Client: My target is a MoaF-like domain-containing protein: MKQILFFLLTISIFLTSCDEKKQSKMEKQVLNKTELKDIIGKTYEFNYSDKYVYHIKFESDSTVNWKLVKGEFPGAREETDKYISTQINENVLFVSWVEKSGLGYCNIMDFNTNNLTTHARQDNSVFVNPGKFKEVK

My starting minibinder is: SEEIRRRALKRVIKLFFKIILEAKKAKQAGEFDPYNPSPIVKAAAADLKENAKHLTKKQQKAVYSWLDADGAAQFVLDVVQEVIDQ

Computed backbone of the complex, before any changes:
């Protein structure tokens, strides 16, 4: 009686472990590719330590709209600018633009981790702003 | 004029990044004194004062809040407060 119960529990644990392995493998394959064409028309939240939060809409392959939704700034809080992009690898996009004020942004978007690295440039000064991004629905 | 205000705002934004970069460098070096910052920051604060005078009151308050949020020296905040109070 006790050995039969133990055997059934062992089989249940083994089957559950097998299912998780298969699901994990499938999820890895789904996460392996994000290209510029996949983000056009979408809006992303760029969150820099909950201090500065932006909504970034990739309107086309050459124009981006940014909107400051959290944080202090005395200038424009929304603008549409031309951007350029470079595919670093299958999951990492490097997107860059310059605001009308002359403030430059270079952003690395890592779609595997949702980690964002932004270099903000003004004249001879460069700031490194790590952040997180996610799609805004 | 609108043109004068636009040029002043652009200069204020440039000075912000200079002031914040110097504050970060001083903090990393263990040399940050909020009430007696470096000559570079003092000069930038004087330039900031002269440009911020041309901004609207709302913009001047936003400059203060922006500098405060990013850890500018109190010396600089006090300079901007003088502009706001005029």
């Amino acid at each position: 009686m006790k050995q039969i119960l133990f055997f059934l529990l062992t089989i249940s644990i083994f089957l559950t472990s097998c299912d998780e392995k298969k699901q994990s493998k499938m999820e890895k394959q789904v996460l392996n590719k994000t290209e510029l064409k996949d983000i056009i028309g979408k809006t992303y939240e760029f969150n820099y330590s909950d201090k500065y939060v932006y909504h970034i809409k990739f309107e086309s392959d050459s124009t981006v709209n940014w909107k400051l939704v959290k944080g202090e700034f005395p200038g424009a809080r929304e603008e549409t600018d031309k951007y350029i992009s470079t595919q670093i690898n299958e999951n990492v996009l490097f997107v860059s633009w310059v605001e009308k004020s002359g403030l430059g942004y270079c952003n690395i978007m890592d779609f595997n981790t949702n980690n964002l690295t932004t270099h903000a440039r003004q004249d001879n000064s460069v700031f490194v702003n790590p952040g997180k991004f996610k799609e805004v629905k | 004029s609108e043109e004068i205000r636009r040029r002043a705002l652009k200069r204020v934004i440039k000075l912000f990044f200079k002031i914040i970069l110097e504050a970060k460098k001083a903090k990393q070096a263990g040399e940050f004194d909020p009430y007696n910052p470096s000559p570079i920051v003092k000069a930038a604060a004087a330039d900031l004062k002269e440009n911020a005078k041309h901004l609207t009151k709302k913009q001047q308050k936003a400059v203060y809040s922006w500098l405060d949020a990013d850890g500018a020296a109190q010396f600089v905040l006090d300079v901007v407060q003088e502009v706001i109070d005029q």

Where do they meet?

Consultant: Binder helices 1 and 3 lie against target strands bearing Y52, L103 and F127, and a target loop containing E72, F73 and P74. The site is largely aromatic and nonpolar, with charged neighbours such as K51 and D123. However plausible they sound, all the structures and binding effects here are predictions, not measurements.

Client: Binder K24, in helix 1, rests against target F127. Does K24Q strengthen or weaken the complex?

Consultant: It is predicted to weaken it greatly. The candidate has no reliable docking position, so contacts cannot explain why. The starting design remains the incumbent, our best so far.

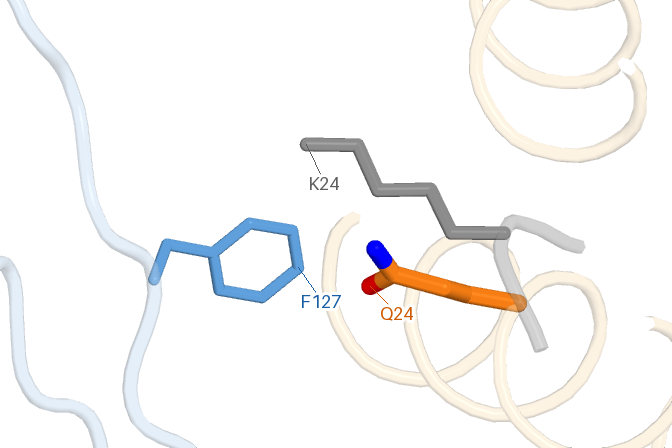
K24Q overlaid on the earlier pose near target F127, with the old side chain gray, the new one orange and target residues blue. These views use one predicted model apiece and draw its polar contacts as dashes; the text counts only contacts that most of the models share.

Client: Binder D70, in helix 3, forms a salt bridge with target K51 and a hydrogen bond with Y52. Should I worry that K24Q+D70H might wreck binding?

Consultant: No, predicted binding improves greatly. Q24 touches target F127, while H70 gives up those polar bonds and lies against Y52 and F127. Since K24Q alone fares badly, D70H makes the difference, probably because its ring suits these aromatic neighbours. Both mutations carry forward.

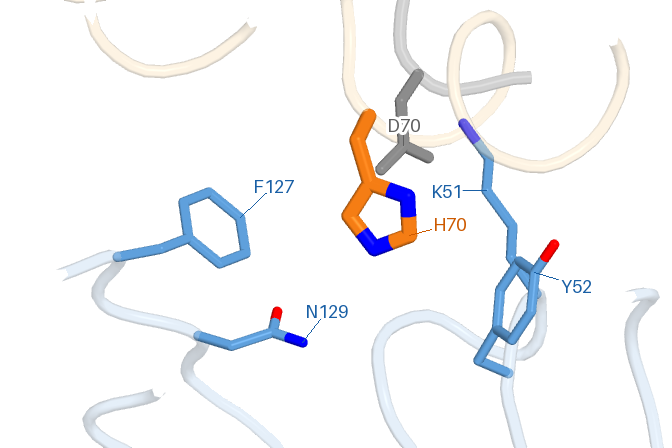
D70H with target K51, Y52, F127 and N129.

Client: Binder A69, in helix 3, touches target Y52. Does A69G give stronger binding than the incumbent's?

Consultant: No, modelled binding weakens sharply. G69 only grazes target K51, and binder L21 and Q59 also lose interactions. Glycine removes a packing methyl group and may loosen the helix.

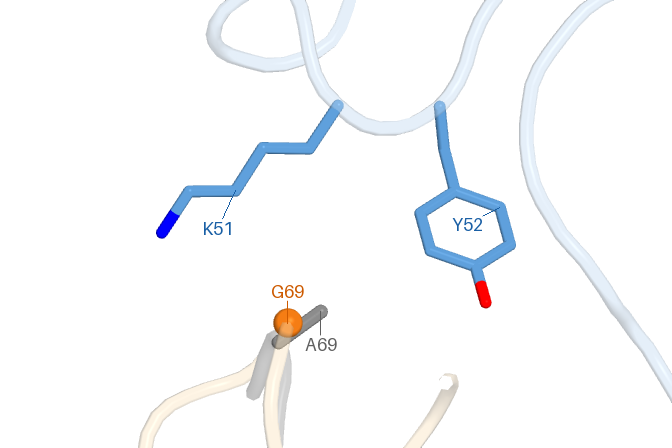
A69G with target K51 and Y52.

Client: Binder L9 in helix 1 and Q59 in helix 3 both touch target P74, and Q59 hydrogen-bonds to its backbone. Tell me plainly whether L9T+Q59V helps or harms.

Consultant: It harms predicted binding badly. Both replacements still reach P74, but the hydrogen bond goes, and binder A62 and S65 lose loop contacts. Beta-branched residues may suit these helices poorly, though neither mutation can be blamed alone.

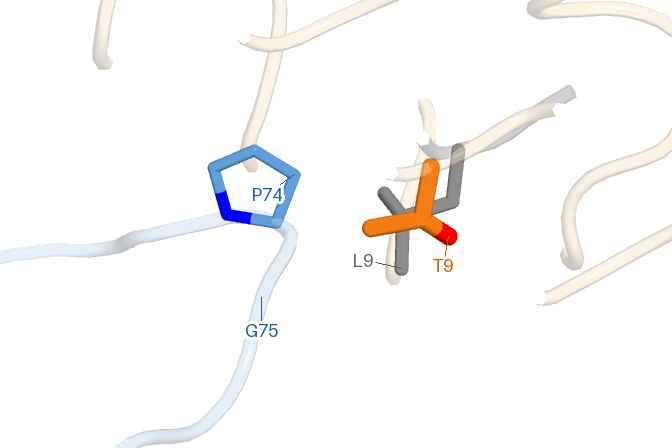
L9T with target P74 and G75.

Client: Binder K14, in helix 1, touches target Q122 and pairs with D123; binder A62, in helix 3, meets target E72, F73 and P74. Does K14M+A62K strengthen or weaken the complex?

Consultant: It weakens the modelled complex severely, leaving no trustworthy pose. Methionine cannot keep the salt bridge and lysine may crowd the loop, but this candidate cannot separate those effects.

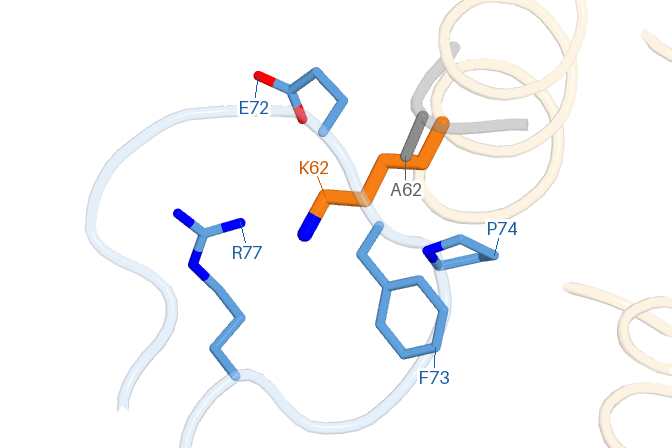
A62K with target E72, F73, P74 and R77.

Client: Binder Q24 leans on target F127. I'm worried Q24I might ruin binding. Should I be?

Consultant: Yes, binding is predicted to worsen. I24 still meets F127 and binder W66 gains target P74, but binder I13 and F16 lose their loop contacts, suggesting a shifted fit.

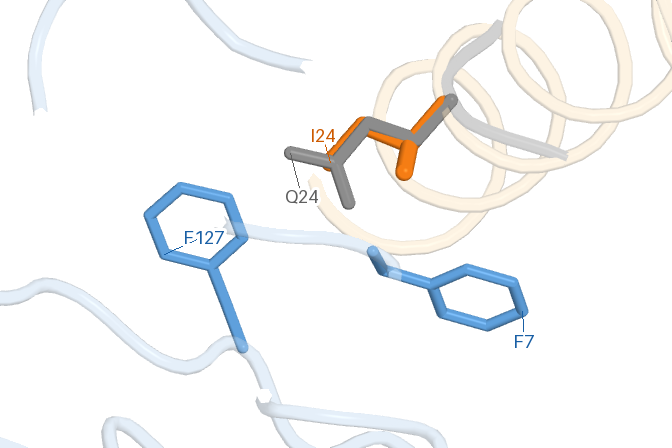
Q24I with target F7 and F127, the old binder overlaid on the new pose.

Client: Binder A62 sits against the target loop from E72 to P74. Does A62R alone bind more strongly than the incumbent?

Consultant: No, computed binding is far weaker, and no dependable arrangement emerges. As with lysine, a long, charged side chain probably cannot fit there.

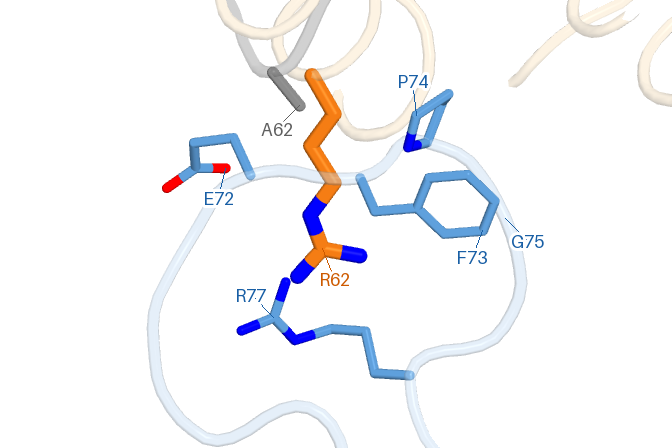
A62R with target E72, F73, P74, G75 and R77.

Client: Binder F17, in helix 1, contacts target L103, A120, R121, Q122 and F127. Plainly, does F17Q help or harm?

Consultant: It does great harm in the prediction. Of those partners, Q17 keeps only L103 and Q122, and binder Q59 loses its hydrogen bond. A flexible amide apparently cannot replace a broad nonpolar ring across these strands.

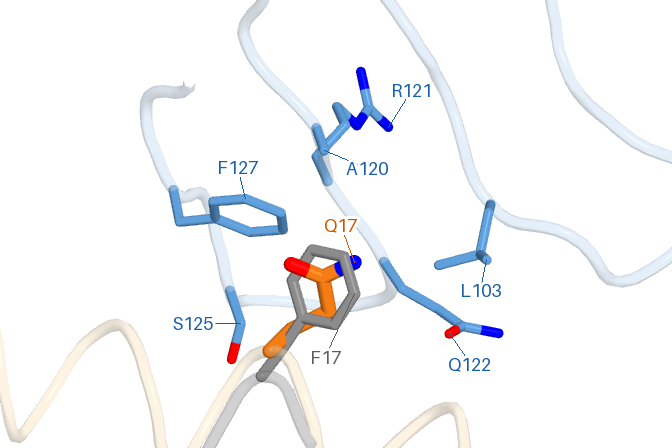
F17Q with target L103, A120, R121, Q122, S125 and F127.

Client: Binder L21, in helix 1, lies against target S125 and V126. Does L21S strengthen or weaken the complex?

Consultant: It strengthens the predicted complex and joins the incumbent. S21 still touches S125 and hydrogen-bonds to the V126 backbone. Binder Q24 gains a hydrogen bond to the target V128 backbone, while binder W66 adds a backbone hydrogen bond to target Y52 and contact with F127. The small hydroxyl side chain probably lets the helix settle against the strand.

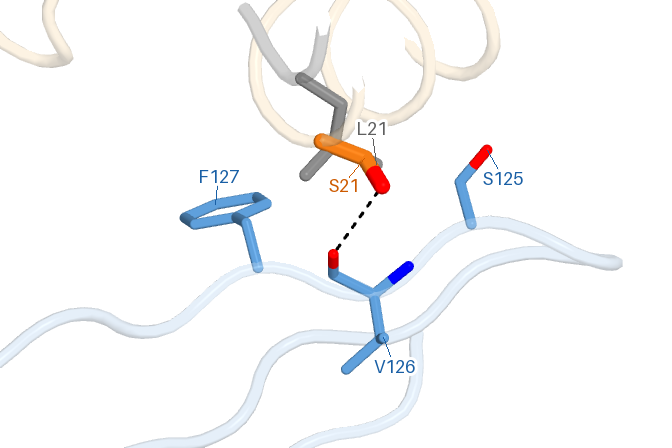
L21S with target S125, V126 and F127.

Client: Binder L9 rests on target P74. Should I fear that L9Y spoils binding?

Consultant: Yes, binding is expected to worsen greatly. Y9 keeps P74 and also reaches target G75, so the contacts do not explain the loss.

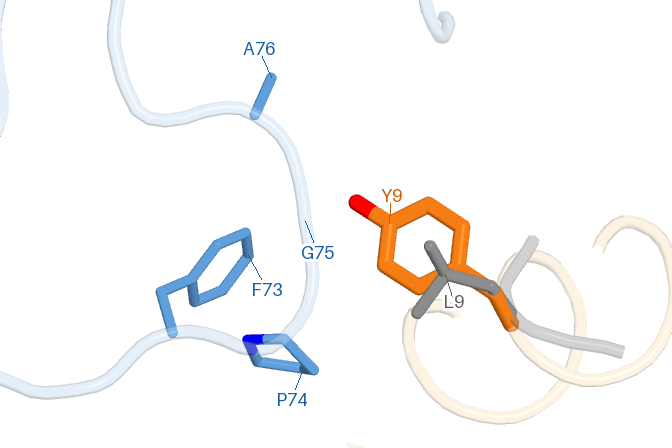
L9Y with target F73, P74, G75 and A76.

Client: Binder L9 touches target P74, while binder H70 meets target Y52 and F127 and now hydrogen-bonds to N129. Does L9F+H70Y bind more strongly than the incumbent?

Consultant: No, predicted binding falls steeply. F9 adds target G75 and Y70 keeps histidine's partners, but binder F16 loses target F73, and binder W66 loses its Y52 hydrogen bond and F127 contact. Larger rings may displace their neighbours, though either mutation could be responsible.

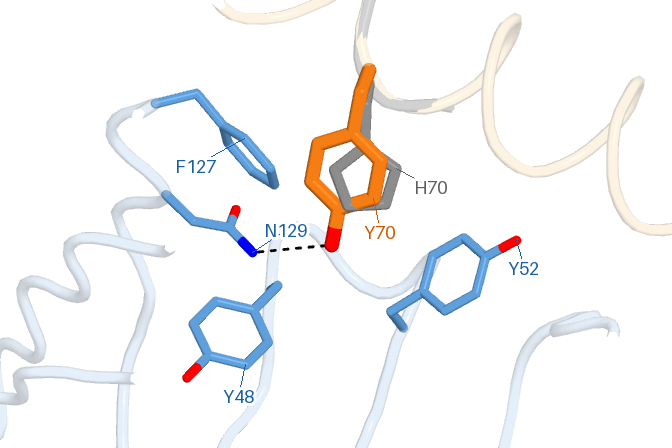
H70Y with target Y48, Y52, F127 and N129.

Client: Binder Q24 touches target F127 and bonds to the V128 backbone; binder Q59 touches target P74. Tell me whether Q24M+Q59F helps or harms.

Consultant: It harms modelled binding severely. M24 contacts F127 and V128, and F59 stays on P74. Losing the hydrogen bond to the strand may matter, but so may the added bulk beside the loop.

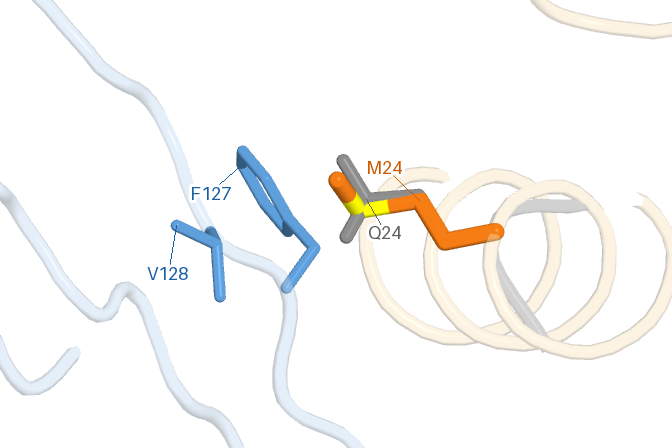
Q24M with target F127 and V128.

Client: In helix 3, binder V63 meets target P74, and binder S65 just brushes target Y52 and E72. Does V63Y+S65Y strengthen or weaken the complex?

Consultant: It weakens the computed complex greatly. Y63 keeps P74, while Y65 contacts target Y52, G71 and E72 and hydrogen-bonds to the K51 backbone. However, binder F16 loses target F73, and binder W66 loses its hydrogen bond. Together, the tyrosines seem to gain contacts at the expense of the existing fit.

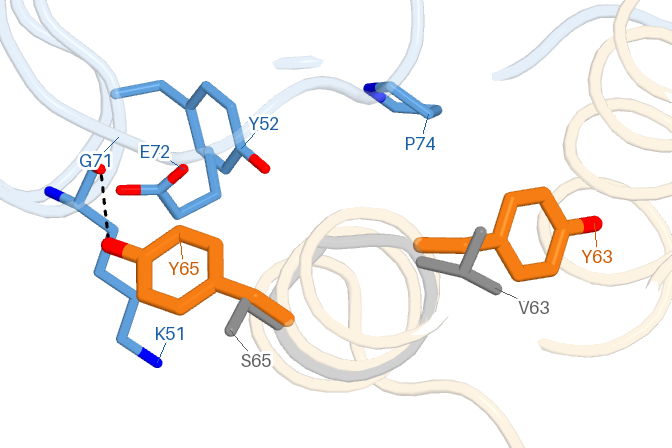
V63Y+S65Y with target K51, Y52, G71, E72 and P74.

Client: Binder Q24 and H70 both touch target F127 and hydrogen-bond to V128 and N129, respectively. Should I worry about Q24L+H70Q?

Consultant: Yes, binding is predicted to become much worse. L24 has no lasting contact, Q70 keeps only F127, and binder S21, W66 and A69 also lose interactions. The pair probably unravels the hydrogen bonding along that strand.

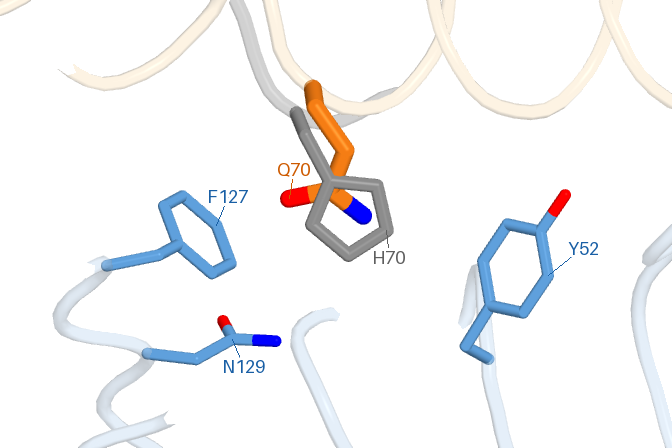
H70Q with target Y52, F127 and N129.

Client: Binder S21 touches target S125 and bonds to the V126 backbone. Does S21R bring stronger binding than the incumbent's?

Consultant: No, modelled binding weakens. R21 touches both residues but hydrogen-bonds to the target N124 backbone instead. Like leucine, arginine may be too large for a close approach.

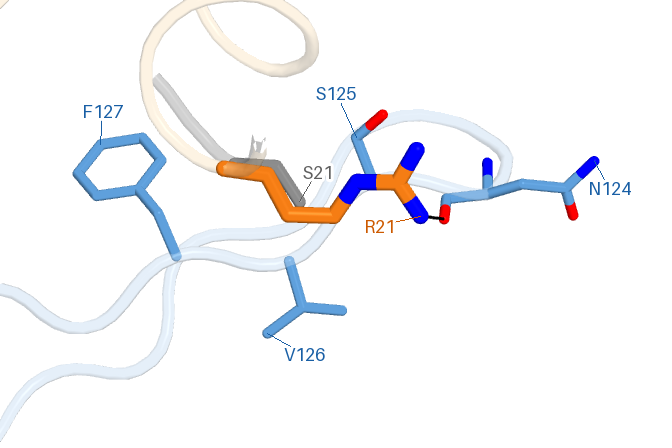
S21R with target N124, S125, V126 and F127.

Client: Binder F16, in helix 1, lies against target F73 and P74. Plainly, does F16M help or harm?

Consultant: It helps predicted binding and is kept. M16 touches the same residues, so the contacts offer no explanation; perhaps its flexible chain follows the loop more comfortably.

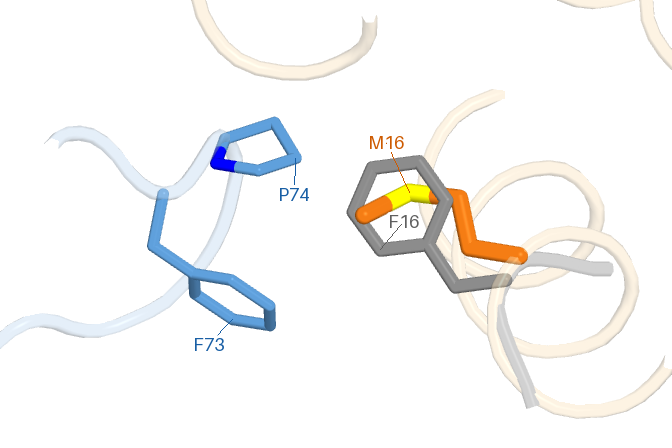
F16M with target F73 and P74.

Client: Which candidate is best overall?

Consultant: The one carrying F16M+L21S+K24Q+D70H, which has a confidently modelled interface and is predicted to bind far better than the start: SEEIRRRALKRVIKLMFKIISEAQKAKQAGEFDPYNPSPIVKAAAADLKENAKHLTKKQQKAVYSWLDAHGAAQFVLDVVQEVIDQ

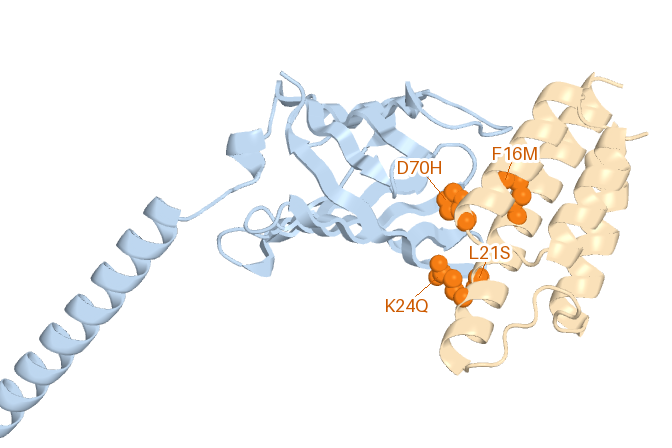
The final complex, with the target pale blue, the binder pale orange and side chains differing from the start as orange spheres.

Client: What does this target want from a binder?

Consultant: The predictions favor a nonpolar centre, with binder F17 spread across the target strands, I13 and I20 nearby, and W66 against target Y52, F73 and F127. Around it, they favor polar groups bonding along one strand: a small serine at binder position 21 for target V126, glutamine at 24 for V128, and histidine at 70 for N129. That glutamine is supported only alongside the histidine.

At the target loop, they favor methionine at binder position 16, leucine at 9 and a small alanine at 62. The best candidate also retains binder Q59 and V63 on target P74, A69 on Y52, and the K14 salt bridge to D123.

They argue against long, charged residues at 21 or 62, tyrosine at 9, glutamine at 17, isoleucine at 24 and glycine at 69. Added bulk deserves caution even when it makes new contacts.